# Mutational analysis of a minibinder against a DUF4440 domain-containing protein

The starting design was a 64-residue minibinder with three helices, modelled against a DUF4440 domain-containing protein from Gammaproteobacteria. All structures and effects on binding described here were computed, and none was measured.

Target sequence: MARVRRRAATAMAGAHMSAVLQPAHVEAAEARLWEALIQWQPQQLRALLSPALFLTDDDGRRQDASALLAGWNARHIRVVAIERQQTEQLACGAMVLVTGELRIHLDGGQGRQLHCMRLLRVWARCTGAPGVHLLSLCMLPATPRTH

Starting design: MKSDDMTDEELDEFLELFYQMHKNGISLKELKEQIDRLKNSDLKFESPFEALFYALIELIKARQ

The binder lay across the target's strands. From helix 1, Leu15 rested on target Phe54 and Ser136, Phe18 on Leu97, Thr99, Leu120 and Leu140, and Asp12 formed a salt bridge with Arg62. Helix 2 gathered around target Leu90, and helix 3 covered Cys92 and Met95. Each step mutated the best design so far, and mutations were carried forward only where stated.

## Contacts of the helices and the loop before helix 3

Step 1 combined Pro48 to Glu with Glu50 to Tyr, and the predicted interaction with the target suffered greatly. Pro48 had rested on target Cys92, while Glu50 had grazed Val4 and Arg5. The variant could not be placed reliably, and the effects of the two mutations could not be separated.

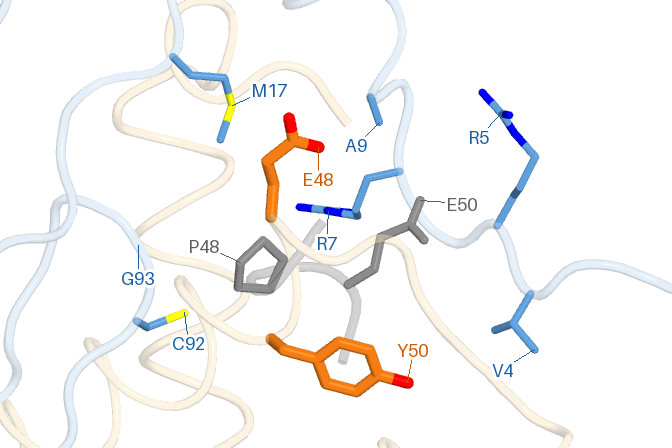
Pro48 to Glu and Glu50 to Tyr, overlaid on the earlier pose near target Val4, Arg5 and Cys92, with old side chains gray, new ones orange and target residues blue. These views use one predicted model apiece and draw its polar contacts as dashes; a bond that most other predictions lack is treated as absent in the text.

When Asp12 to Trp was applied in step 2, predicted binding went down. The mutation removed the acid that had paired with target Arg62, and no dependable pose emerged. The bulky indole may have been hard to accommodate there.

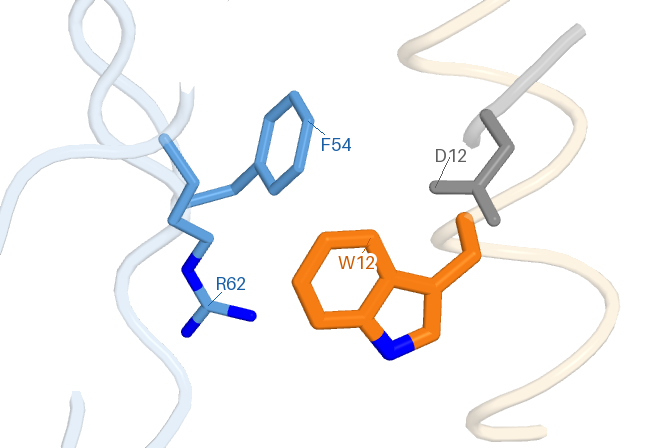
Asp12 to Trp, with target Phe54 and Arg62.

In step 3, Lys44 to Arg left modelled target engagement comparable to that of the best design so far. The loop lysine had no stable partner, and the arginine only brushed target Arg5. Binder Glu46 lost its salt bridge to Arg5 at no apparent cost.

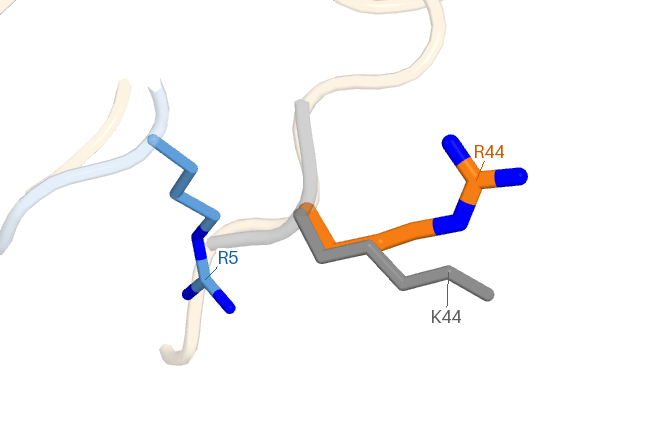
Lys44 to Arg near target Arg5, with the old binder overlaid on the new pose.

With Asp12 to Thr in place in step 4, the binder was expected to bind about as well as before. The salt bridge to target Arg62 disappeared and the pose shifted, bringing binder Leu28 onto target Leu97 and binder Met1 off Cys126. The bridge thus seemed dispensable, which suggested that tryptophan had fared poorly because of its size.

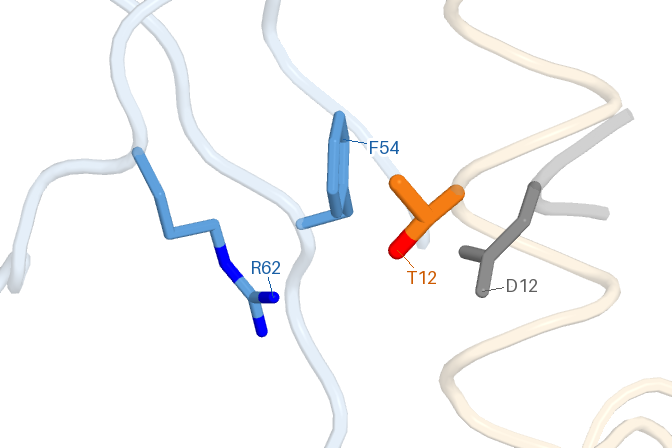
Asp12 to Thr, with target Phe54 and Arg62.

Step 5 paired Lys32 to Tyr with Glu46 to Gln, a setback in terms of predicted binding. Lys32, in helix 2, had hydrogen-bonded to the backbone of target Gln89 and leaned on Leu90, while Glu46 had paired with Arg5. The variant's placement was uncertain. Since the Arg5 bridge had been lost harmlessly in step 3, position 32 was the likelier cause, although it was not tested alone.

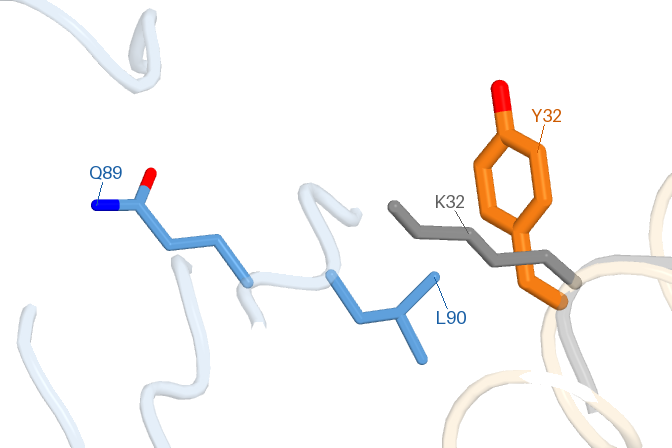
Lys32 to Tyr, with target Gln89 and Leu90.

Step 6 introduced Tyr19 to Pro, Ile35 to Leu and Leu43 to Met, and the computed interaction weakened sharply. Tyr19 had hydrogen-bonded to the backbone of target Asp58 and touched Pro141, while Ile35 and Leu43 had met target Leu90 and Val4, respectively. No reliable pose remained. Proline lacks the amide hydrogen needed within a helix and may have disrupted helix 1, though the other mutations could have contributed.

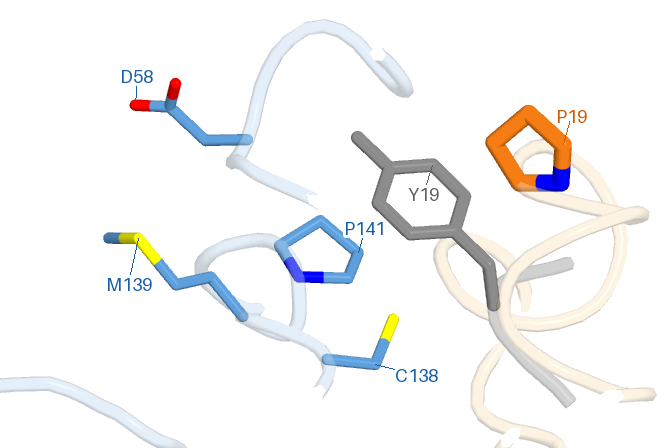
Tyr19 to Pro, overlaid on the earlier pose near target Asp58 and Pro141.

## The N-terminal loop, helix 1 and the start of helix 3

When Met1 to Leu and Leu15 to Gly were applied in step 7, predicted binding rose greatly, and both were carried forward. Residue 1 left target Cys126 for glancing contact with Thr127, Gly128 and Ala129. Gly15 only skimmed target Phe54 and Ser136, where leucine had packed. In the shifted pose, binder Met6, Asp12 and Phe18 gained target Met12, Phe54 and Met95, respectively, while Phe18 left Leu120, and Tyr19 and His22 left Pro141. Removing the side chain at position 15 may have let helix 1 settle more favorably on the strands, but neither mutation was isolated.

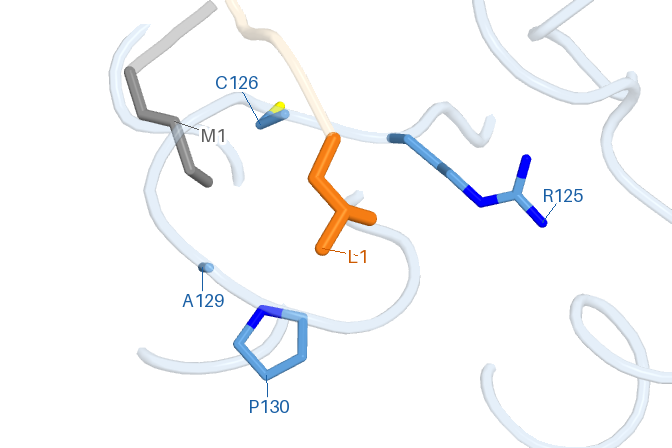
Met1 to Leu near target Arg125, Cys126 and Ala129, with the old binder overlaid on the new pose.

In step 8, Ser47 to Val reduced modelled engagement severely. The serine, just before helix 3, had lightly touched target Met12; the valine had no lasting contact, and the binder adopted a different pose. So faint a contact hardly explained the loss. Serine often caps the start of a helix, a role that valine could not have taken over.

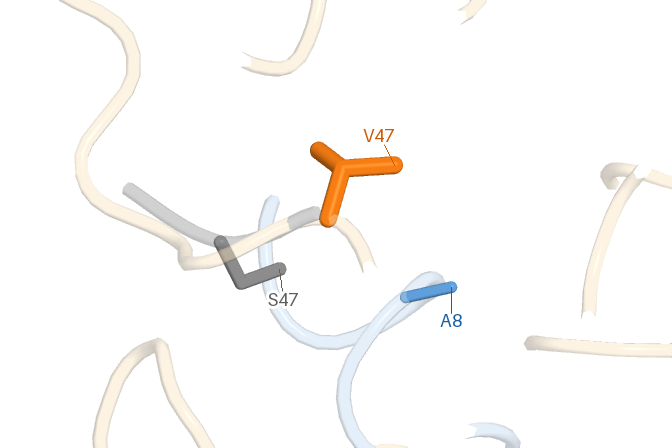
Ser47 to Val near target Ala8, with the old binder overlaid on the new pose.

With Phe49 to Glu in place in step 9, the binder was predicted to bind better, and the mutation was kept. The phenylalanine had lain against target Met12, Ala94 and Met95. The glutamate retained Met95 and hydrogen-bonded to the backbone of Ala94. As the pose shifted, binder Met6, Glu50 and Phe53 lost target Met12, Ala9 and Arg5, respectively. A polar partner for this loop backbone appeared to be worth more than packing on the target's N-terminal segment.

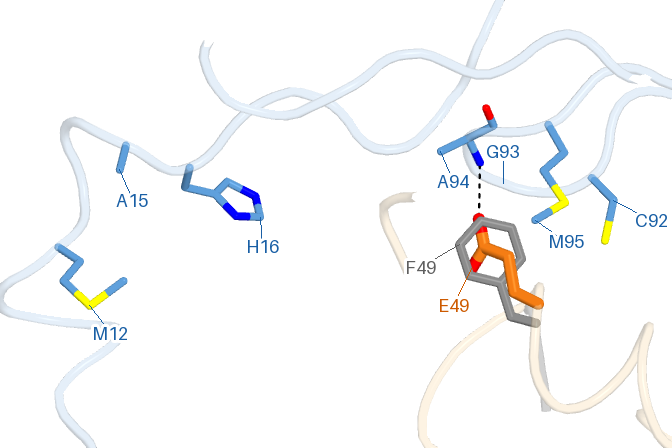
Phe49 to Glu, with target Met12, Ala94 and Met95.

Asp4 to Val, in step 10, was neither a gain nor a loss in predicted binding. The aspartate had hydrogen-bonded to the backbone of target Thr127, whereas valine only grazed that residue, Ala124 and Arg125. New hydrogen bonds in the shifted pose, from binder Lys2 to target Thr127 and binder Ser3 to target Ser50, may have compensated.

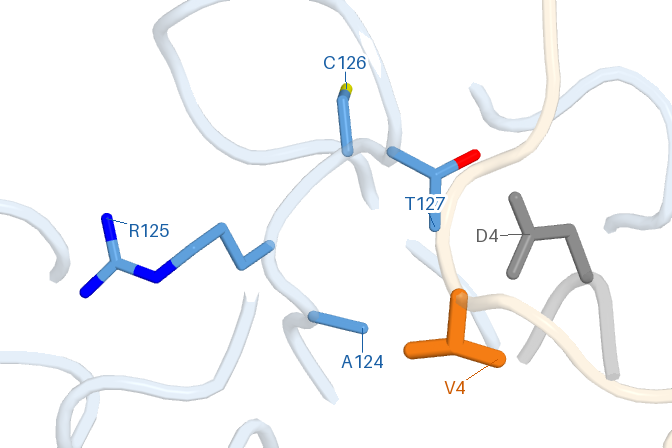
Asp4 to Val, with target Ala124 through Thr127.

Step 11 combined Asp4 to Thr, Gly15 to Leu and Leu31 to Glu, and the modelled interaction suffered heavily. The pose shifted, and residue 4 exchanged target Thr127 for Ala11. Leu15 pressed on target Phe54 and Leu135, and binder Leu11 lost its own contact with Leu135. Glu31 stayed on target Leu90, setting a charge against a hydrophobic side chain. That mismatch or the restored bulk at position 15 could have caused the decline.

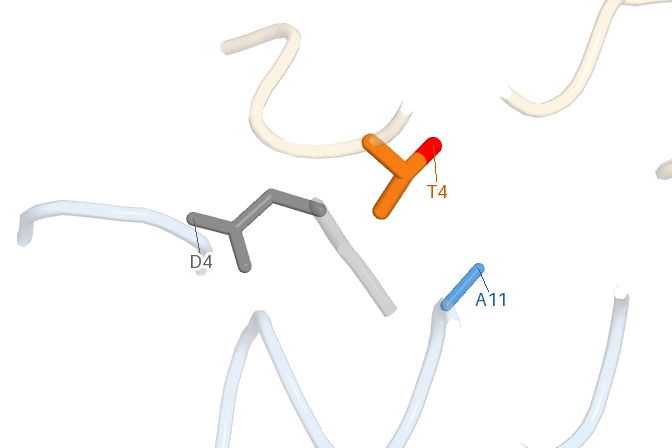
Asp4 to Thr near target Ala11, with the old binder overlaid on the new pose.

When step 12 applied Leu1 to Tyr, Phe18 to Leu and Glu49 to Arg, predicted binding fell. Residue 1 remained peripheral. Residue 18 kept target Val122 but traded Leu97 for Leu120, and Arg49 kept target Met95 but lacked the hydrogen bond to Ala94. The loss of that bond or of the aromatic ring may have been responsible.

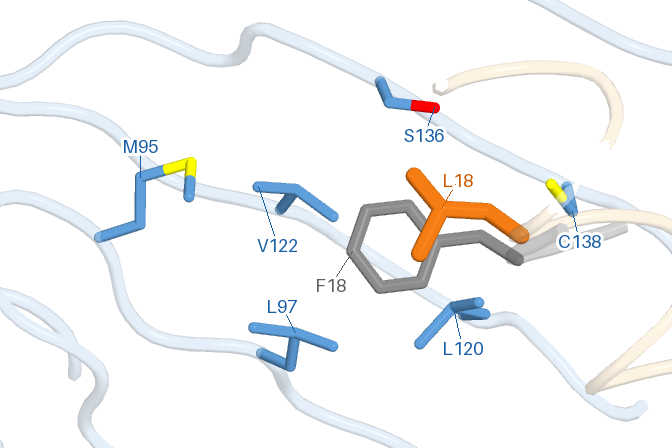
Phe18 to Leu, with target Met95, Leu97, Leu120 and Val122.

In step 13, Asp4 to Ser left computed engagement essentially unchanged. The hydrogen bond to target Thr127 was lost, and serine found no regular partner. Together with the valine result, this suggested that position 4 contributed little.

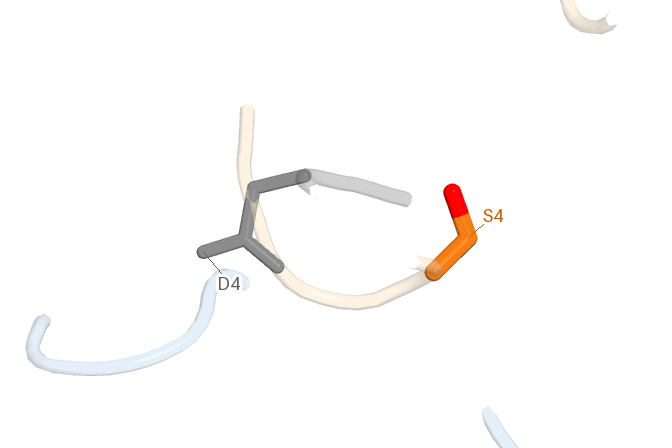
Asp4 to Ser, with the old binder overlaid on the new pose and no target residue near enough to draw.

## The strand-facing surface and its flanking loops

Step 14 joined Asp12 to Lys with His22 to Asn, a move backward in predicted binding. Lys12 touched target Phe54 but could not pair with the likewise positive Arg62. Asn22 kept the histidine's hydrogen bond to the backbone of target Arg118 and added another to Cys138, yet lost packing against Arg118 and Leu119. The added bond apparently did not offset the charge reversal, the loss of the ring, or both.

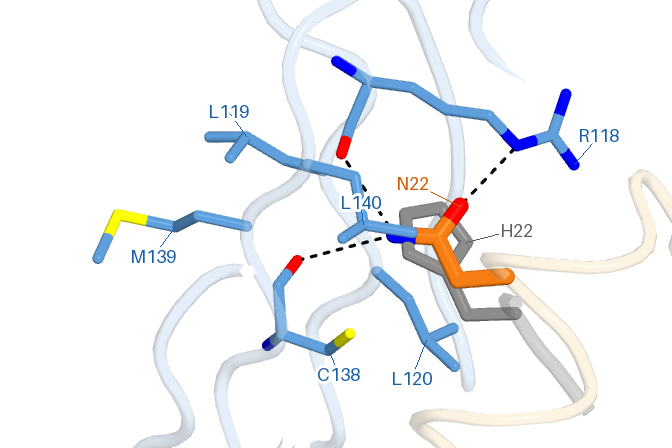
His22 to Asn, with target Arg118, Leu119, Leu120, Cys138 and Leu140.

Step 15 introduced Leu1 to Met, Glu16 to Val and Pro48 to Asp; the predicted interaction benefited, and all three were carried forward. Met1 made only light contacts. Val16 packed against target Phe54, which the glutamate had scarcely reached, and binder Leu11 gained target Ala52. Asp48 kept the proline's contacts with target Cys92 and Gly93. Valine plausibly suited the aromatic surface, and aspartate the start of a helix, but their contributions were not separated.

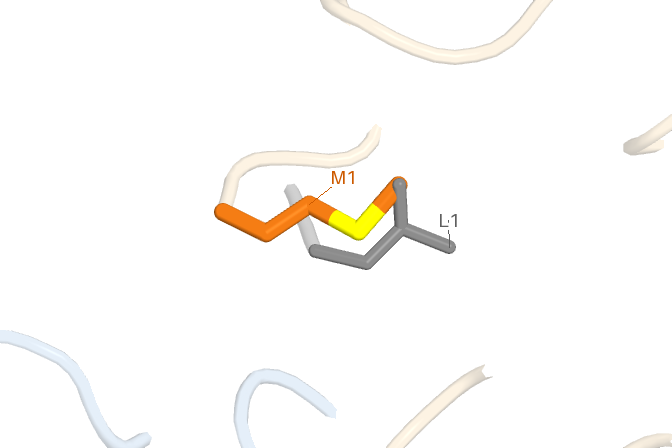
Leu1 to Met, with the old binder overlaid on the new pose and no target residue within drawing range.

With Leu11 to Lys, Lys32 to Glu and Lys44 to Glu in place in step 16, binding was expected to stay about the same. Lys11 kept target Leu135 but lost Ala52, Glu32 remained on target Leu90, and Glu44 formed a salt bridge with target Arg7. In the shifted pose, binder Ser3 and Met21 lost target Leu135 and Leu97, respectively, so gains and losses may have cancelled.

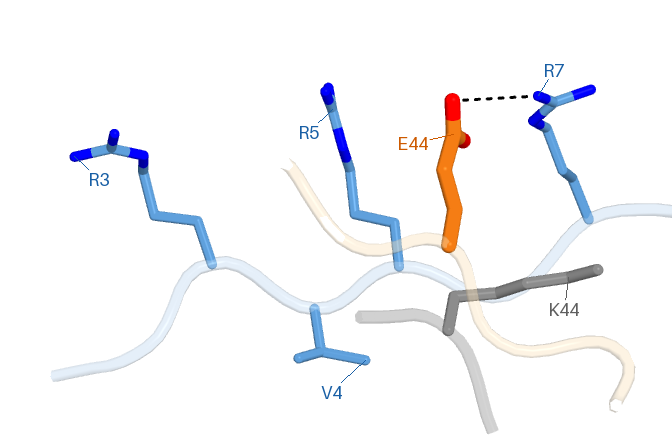
Lys44 to Glu, with target Arg3, Val4, Arg5 and Arg7.

Step 17 comprised Asp12 to Lys, Val16 to Glu and Glu46 to Asp, and fell behind the best design so far in predicted binding. Lys12 lost the bridge to target Arg62 and most of its contact with Phe54, while Glu16 set a charged side chain against that ring. Residue 46 had no persistent contact in either form. The pose shifted, drawing binder Lys2 away from target Arg125 and Cys126. Lysine at position 12 again accompanied a decline, though never as a lone mutation.

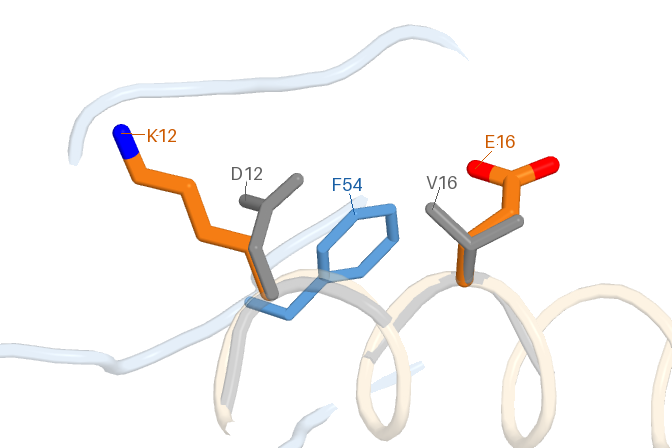
Asp12 to Lys and Val16 to Glu near target Phe54, with the old binder overlaid on the new pose.

When Phe45 to Met was applied in step 18, predicted binding went down. Neither loop residue held a stable contact with the target, so direct contacts did not explain the result. The pose shifted: binder Lys2 left target Arg125 and Cys126, while binder Tyr19 gained a hydrogen bond to target Gly60 and binder Glu50 a salt bridge to Arg5. The phenylalanine may have supported the binder's own fold.

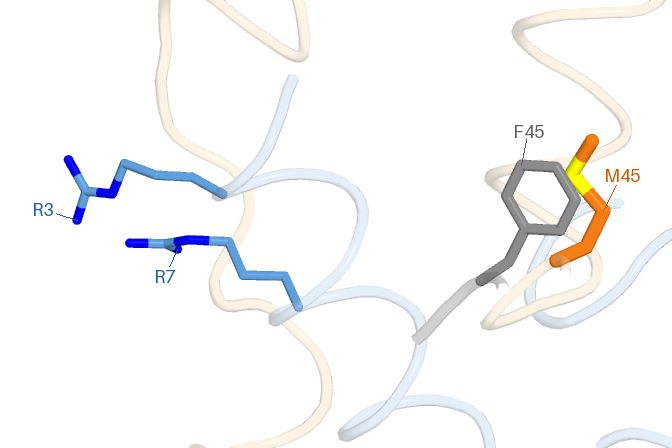
Phe45 to Met, with target Arg3 and Arg7.

## The interface as a whole

The best design overall came from step 15 and was predicted to bind far better than the start. Its net mutations were Leu15 to Gly, Glu16 to Val, Pro48 to Asp and Phe49 to Glu, and its interface was modelled with confidence.

Final design: MKSDDMTDEELDEFGVLFYQMHKNGISLKELKEQIDRLKNSDLKFESDEEALFYALIELIKARQ

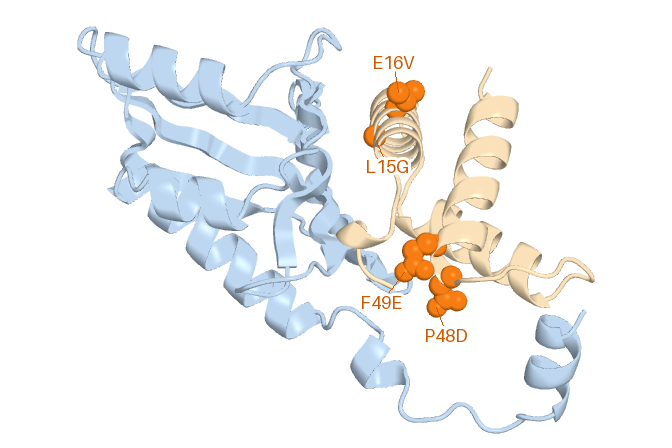
The final complex, with the target pale blue, the binder pale orange and side chains that differ from the start as orange spheres.

The predictions favored a largely hydrophobic face against the target's strands. Binder Phe18 covered target Met95, Leu97 and Val122, and binder Leu28 and Leu31 met target Leu90. Binder His22 combined ring packing with hydrogen bonds to the backbone of target Arg118 and Cys138. Near target Phe54, the preferred designs had glycine at position 15 and a compact nonpolar residue at 16. Against target Cys92 to Ala94, they had acidic residues at 48 and 49, with the clearest evidence for the backbone-bonding Glu49.

Polar contacts from binder positions 4, 12 and 44 appeared optional. The predictions disfavored tryptophan at 12, methionine in place of Phe45 and valine in place of Ser47, even though the latter two positions had little direct contact with the target. On the weaker evidence of combined mutations, they also argued against a positive charge at 12, bulk at 15, proline within helix 1 and an acid at 31.